# Minibinder substitutions against major royal jelly protein

The target was major royal jelly protein from unclassified Rotaria, possibly a single domain of it.

Target sequence: MLQNVFLWLLICLKVIADDRLIEVARSSDYQWNGIALTKSKRMFAGFPRALGDVTISVAEISPNNILTPFPGGEWNTFNPTTSSANPENRFVNVNAVFTDSHDNLWVVDAGMIRNQTIRNSAKLVKINLQTNTVERVYYVSSINPPEGFALNDVRIGSHHAFLTESGLGSVVIINLDNGQVRRVLQTHPSTKFVDPTVVRMEGRAVLDEKGQPKRMPNNNL

Starting binder: MDDYKAENFIYSDKEGDIVIIVNIFPSGKIRLIRYDGIIHYLDTKDELQAMARKVMDLWEEENA

Co-folded model of the target and the binder:
Amino acid sequence: MLQNVFLWLLICLKVIADDRLIEVARSSDYQWNGIALTKSKRMFAGFPRALGDVTISVAEISPNNILTPFPGGEWNTFNPTTSSANPENRFVNVNAVFTDSHDNLWVVDAGMIRNQTIRNSAKLVKINLQTNTVERVYYVSSINPPEGFALNDVRIGSHHAFLTESGLGSVVIINLDNGQVRRVLQTHPSTKFVDPTVVRMEGRAVLDEKGQPKRMPNNNL
Amino acid sequence: MDDYKAENFIYSDKEGDIVIIVNIFPSGKIRLIRYDGIIHYLDTKDELQAMARKVMDLWEEENA
Repeated sequence: MLQNVFLWLLICLKVIADDRLIEVARSSDYQWNGIALTKSKRMFAGFPRALGDVTISVAEISPNNILTPFPGGEWNTFNPTTSSANPENRFVNVNAVFTDSHDNLWVVDAGMIRNQTIRNSAKLVKINLQTNTVERVYYVSSINPPEGFALNDVRIGSHHAFLTESGLGSVVIINLDNGQVRRVLQTHPSTKFVDPTVVRMEGRAVLDEKGQPKRMPNNNL
Repeated sequence: MDDYKAENFIYSDKEGDIVIIVNIFPSGKIRLIRYDGIIHYLDTKDELQAMARKVMDLWEEENA
């Protein structure tokens, strides 16, 4: 029989031994798909259902490593095993979270759980971090997402959001002012084994340790 | 293939700014995500330790 006290002490051991680096969060039961930090040092995590169901899809992480469902209300109450019927106003499968410079949290809801399309669930959610409430939901239902459609990541511009759609290989463009949605299929000839989208964070390409552009791994994450 | 049980870690500097995110997969593979979005895939904890020190050195140089 394993002793919980002994296992607890082993979990507390440092993974990185550098006094300048402080571990602010740890999880062995969740796969972090996205972490977002505000200028005021609030921290948010998204938890997708790709590897199993979760009880919290979006959480705020306190400095004491405590996860609190965020935002309030029914946003973190979707249960795929019940007949509860309102995916439009609940997080279903959150693949990414992002904070902008205007104190907003953006949440990408994929539209699919483990190859099963969840109708009316694909959306981009804007949460006002000054009020801690949802300000706007950008549904993508107007483009009638086909079977296998899954939103993945997002880049927020001044007037448009650009979302990678990793299920079928497209980009979804949302006009943030009027909510119009377009879908553009990726057109590069060699797309079968290569993610044609170079991921950029704050204007920098994602590179491996050899300085080459890093391609996204298999979309199971 | 068995990545759903990865150990996941977030590291900040002393001011609370995120510097490194680490995933340790059941296969033993390690993903390190830098503050500037650069991703390193590593095979050992010694490589993780060395890369983390390099990233923190760069962070401090940029924010000195």

All structures and binding outcomes here were computed predictions, not measurements.

## 1. Q49->I

Q49->I was predicted to strengthen the interaction with the target. In the binder's helix, Q49 had touched target loop residue A17 and hydrogen-bonded to its backbone. Isoleucine kept only the nonpolar contact. Elsewhere, binder E7 gained a hydrogen bond to target S28 and binder N8 reached target Q31, while binder K14 left target I22. The benefit may have come from these distant adjustments. This variant became the template.

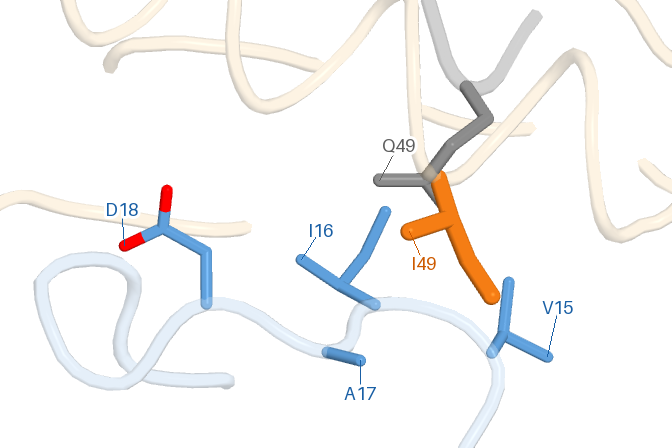
Q49->I near target V15, I16, A17 and D18, with the old side chain gray, the new one orange and target residues blue. Throughout, dashed lines are the polar contacts of just the one model drawn; the text follows the consensus of the predictions, so the two can differ.

## 2. S12->T

With S12->T, predicted binding went up. Threonine preserved the backbone hydrogen bond between the binder's first strand and target I22, and added contact with target V24. Its extra methyl group probably suited that nonpolar neighbor, and β-branched residues generally favor strands. The substitution joined the template.

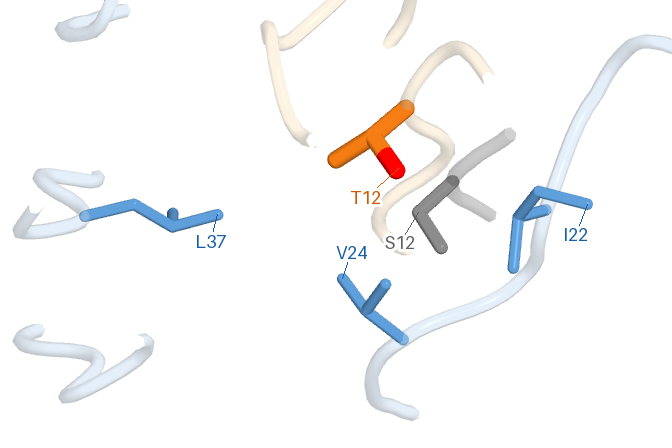
S12->T with target I22, V24 and L37.

## 3. Y11->F

The Y11->F form was predicted to perform far worse than the template. On the binder's first strand, Y11 had lain against target I16, L21, I22 and E23, hydrogen-bonding to E23. Phenylalanine retained those neighbors and added target V15, but lost the bond. The hydroxyl therefore appeared to matter more than extra nonpolar contact. The template kept Y11.

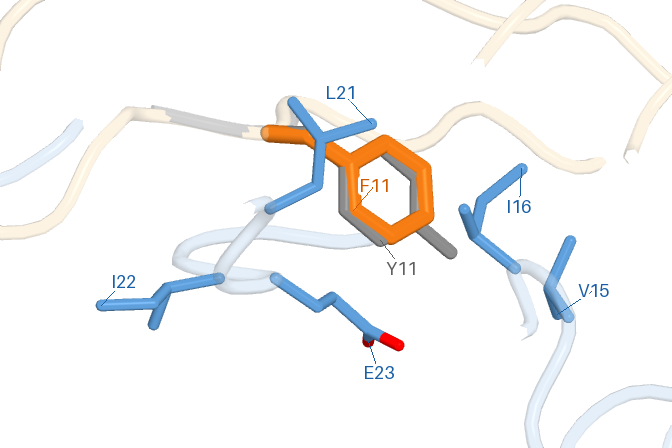
Y11->F among target V15, I16, L21, I22 and E23, with the old binder laid onto the new pose.

## 4. E60->F

The binding outlook for E60->F was likely very negative. E60, in the binder's helix, had rested against target R20 and formed a salt bridge with it. With phenylalanine, the binder could not be placed reliably on the target. Replacing the arginine's charged partner with a bulky, neutral ring was a plausible cause. E60 stayed.

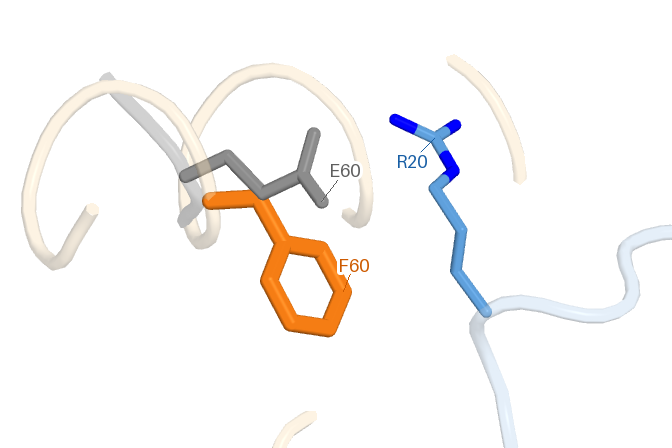
E60->F near target R20, with the variant laid onto the earlier design's pose.

## 5. Y35->L

Y35->L greatly weakened the predicted interaction. Binder loop residue Y35 had made no consistent target contact, whereas leucine met target M201 and R204 in a shifted pose. Binder D17 gained a salt bridge to target K41, but hydrogen bonds from binder Y4 to target Q31 and binder N8 to target S27 disappeared. The new contacts apparently could not compensate for disturbing the original site. The substitution was dropped.

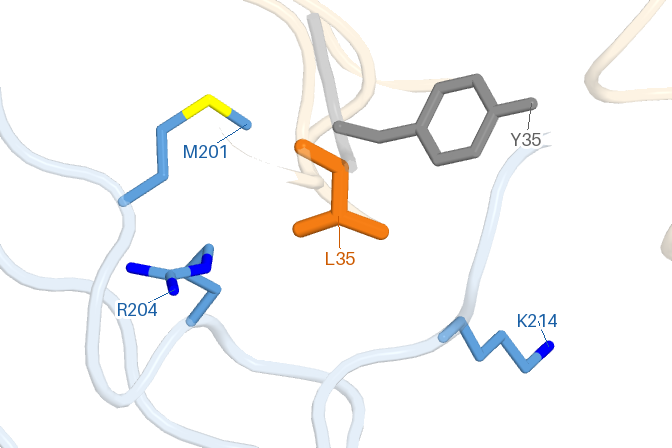
Y35->L with target M201, R204 and K214, the old binder laid onto the new pose.

## 6. F25->S

When F25->S was made, predicted binding fell sharply. F25, on the binder's second strand, had leaned on target Q31, while serine made no lasting contact. The pose moved, separating binder K5 and A6 from target D29 and breaking the hydrogen bond from binder E7 to target S28. The large ring may have braced this end of the interface. F25 was retained.

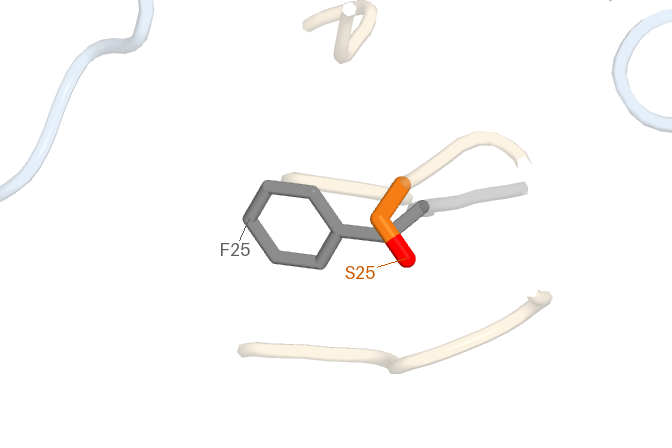
F25->S with the old binder laid onto the new pose, and no target residue close enough to draw.

## 7. N8->T

Against the target, the N8->T form fared far worse than the template in the predictions. N8, on the binder's first strand, had paired with the backbone of target S27, made further hydrogen bonds to S27 and the backbones of target Y30 and W32, and touched target Q31 and W32. The threonine variant had no dependable docking position. Its shorter, branched side chain probably could not reproduce the network of an amide that both donates and accepts hydrogen bonds. N8 stayed.

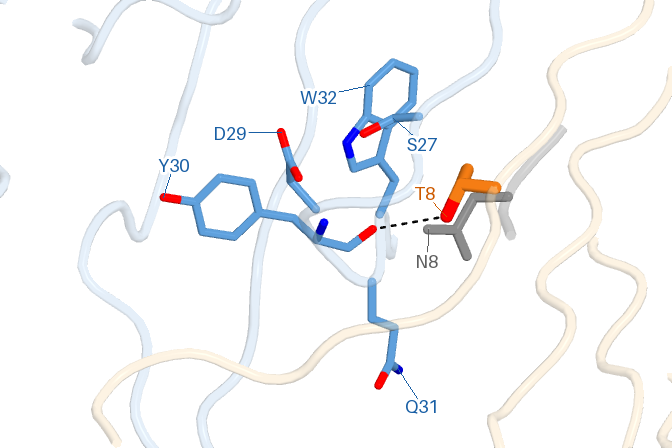
N8->T beside target S27, D29, Y30, Q31 and W32.

## 8. I24->N

For I24->N, the predicted outlook was strongly negative. I24, on the binder's second strand, had only grazed target V15, and asparagine had no persistent contact. The binder shifted, losing backbone hydrogen bonds from its Y4 and A6 to target Q31 and D29, respectively. So slight an original contact hardly explained the loss; isoleucine may instead have supported the binder's fold. The template was unchanged.

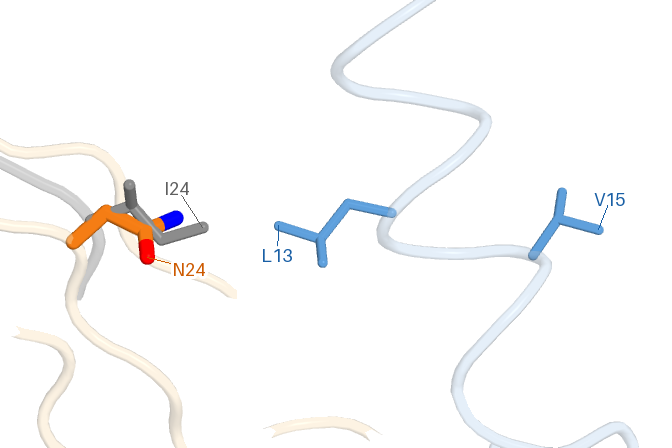
I24->N near target L13 and V15.

## 9. R53->Y

R53->Y left the modelled interaction much weaker. From the binder's helix, R53 had hydrogen-bonded to the backbone of target A17 and formed a salt bridge with target D18. Tyrosine merely touched D18, and other links lapsed, including the hydrogen bond from binder R31 to target N33. This acidic stretch of target loop seemed to prefer a long, positive side chain. R53 was kept.

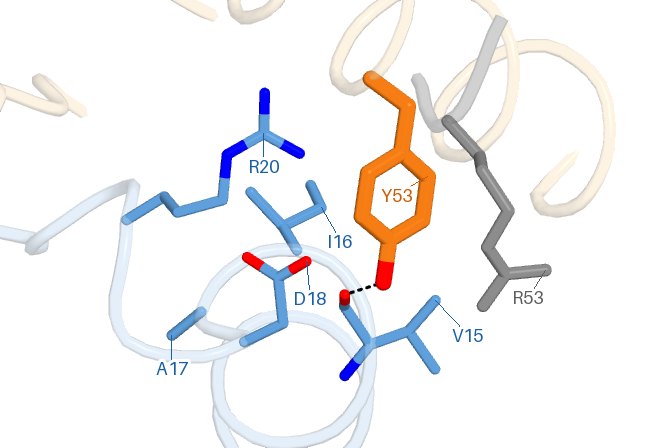
R53->Y with target V15, I16, A17, D18 and R20.

## 10. M56->D

With M56->D in the binder, expected binding dropped steeply. Helix residue M56 had nestled against target R20 and L21, and the aspartate variant yielded no trustworthy bound structure. Although aspartate might have paired with R20, its short, charged side chain was probably a poor replacement for methionine's flexible, nonpolar one beside L21. The substitution was discarded.

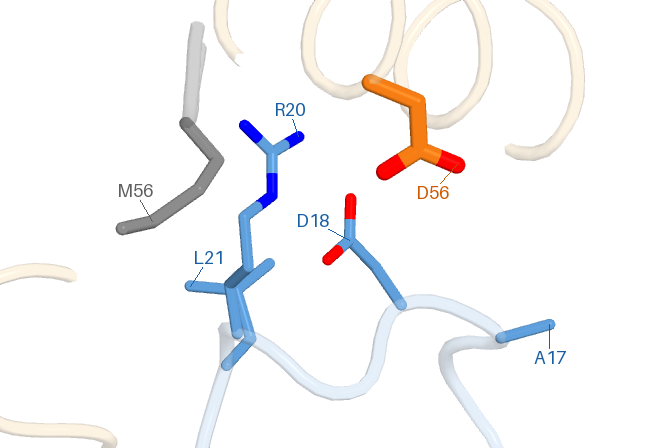
M56->D near target A17, D18, R20 and L21, with the variant laid onto the earlier design's pose.

## 11. R31->K

The R31->K form was computed to perform far below the template. R31, on the binder's third strand, had hydrogen-bonded to target Q31 and N33. Lysine only brushed N33, the pose changed, and binder N8 lost a hydrogen bond to target S27. Since the charge was conserved, arginine's reach and broad hydrogen-bonding group were probably what counted. R31 remained.

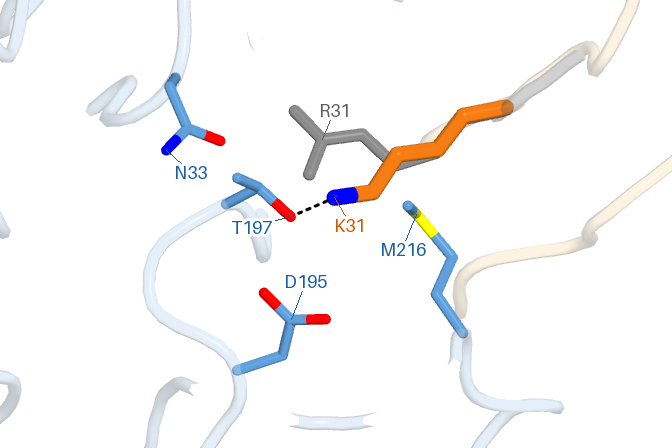
R31->K with target N33, D195, T197 and M216, the old binder laid onto the new pose.

## 12. K5->P

The binding forecast for K5->P was very unfavorable. K5 had lain against target D29 at the start of the binder's first strand. With proline, the binder's placement became uncertain. Proline restricts the backbone and lacks an amide hydrogen, so it may have distorted the segment where neighboring Y4 and A6 paired with the target. K5 stayed.

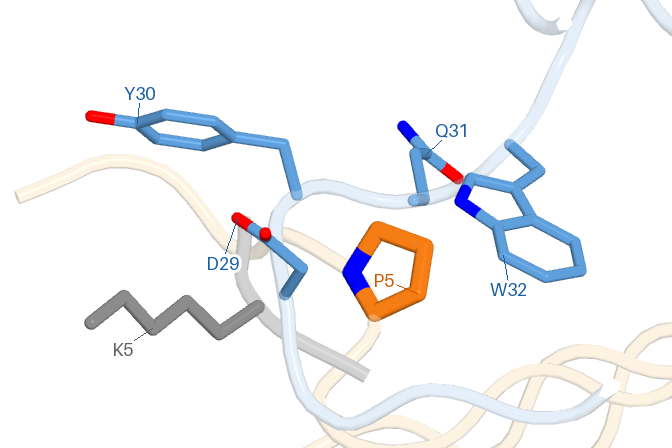
K5->P near target D29, Y30, Q31 and W32, with the variant laid onto the earlier design's pose.

## 13. I10->V

I10->V strengthened the predicted interaction. Like isoleucine, valine on the binder's first strand made backbone hydrogen bonds with target V24 and A25 and sat against target V24, A25, W32 and I35. The unchanged contacts did not explain the gain, though the smaller branched side chain may have fitted this hydrophobic patch more easily. This variant became the template.

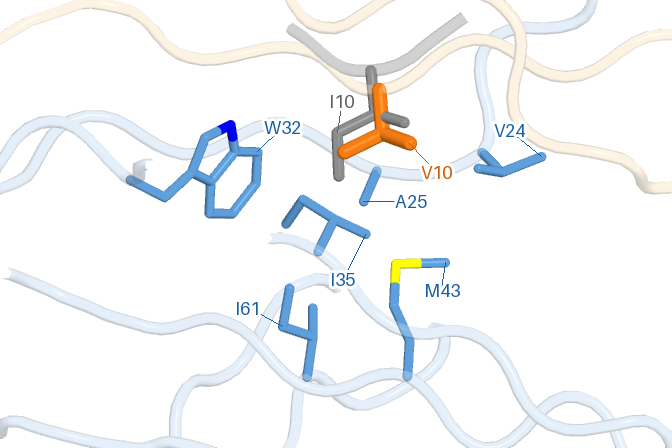
I10->V among target V24, A25, W32, I35, M43 and I61.

## 14. E7->I

When E7->I was introduced, predicted binding went down. On the binder's first strand, E7 had touched target I11 and hydrogen-bonded to target S28. Isoleucine lost S28 and lay against target L7 and helical L10 and I11. The wider hydrophobic contact apparently did not repay the lost polar link. E7 was retained.

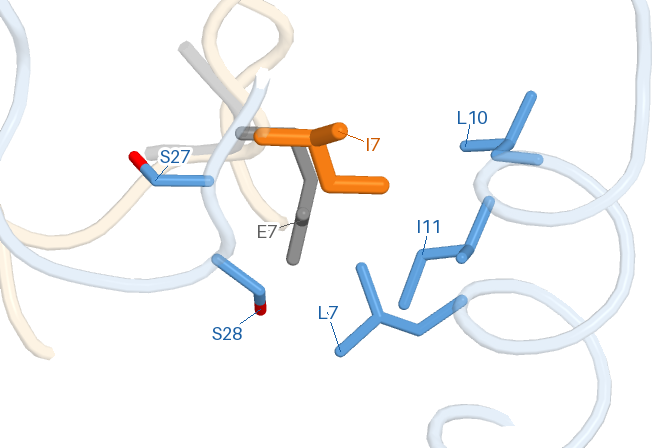
E7->I with target L7, L10, I11, S27 and S28.

## 15. Y4->N

The Y4->N form was predicted to perform on a par with the template. Binder loop residue Y4 had contacted target Y30, L51 and G52. Asparagine kept these neighbors and added hydrogen bonds to the backbones of target Q31, G52 and D53. Elsewhere, gains accompanied losses: binder R53, for example, exchanged its bond to target A17 for a salt bridge with target D18. These changes may have offset one another, and the template kept Y4.

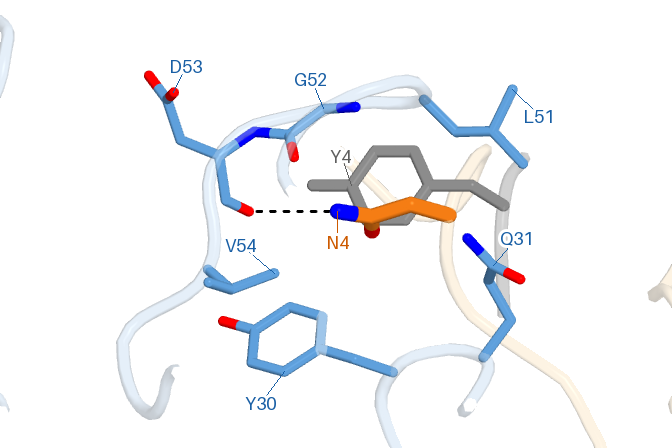
Y4->N with target Y30, Q31, L51, G52, D53 and V54.

## The resulting design

The best design carried I10->V/S12->T/Q49->I. It was predicted to bind far better than the starting binder, with a confidently modelled interface.

Final sequence: MDDYKAENFVYTDKEGDIVIIVNIFPSGKIRLIRYDGIIHYLDTKDELIAMARKVMDLWEEENA

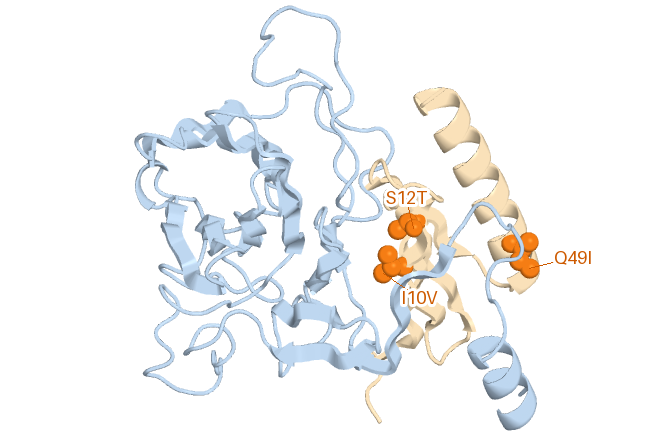
The final complex, with the target pale blue, the binder pale orange and side chains that differ from the start as orange spheres.

## What the predictions favored

The predictions favored a binder strand paired backbone to backbone with target I22 through D29, using binder positions 6, 8, 10 and 12. Along it, they preferred asparagine at 8, compact branched side chains at 10 and 12, and hydrogen-bonding groups on E7 and Y11. Binder R31 supplied another polar anchor at target N33, while position 4 accepted tyrosine or asparagine.

Against the target's A17 to L21 loop, the favored binder helix offered positive R53 near target D18, nonpolar M56 against target L21 and negative E60 opposite target R20. Isoleucine was preferred to glutamine at binder position 49, although it had no steady target contact in the final model.

The predictions argued against proline at binder position 5, aspartate at 56, and trading the polar anchors for hydrophobic groups or near matches such as lysine for R31. They also favored preserving binder I24, F25 and Y35, whose replacement shifted the whole pose despite their sparse or absent target contacts.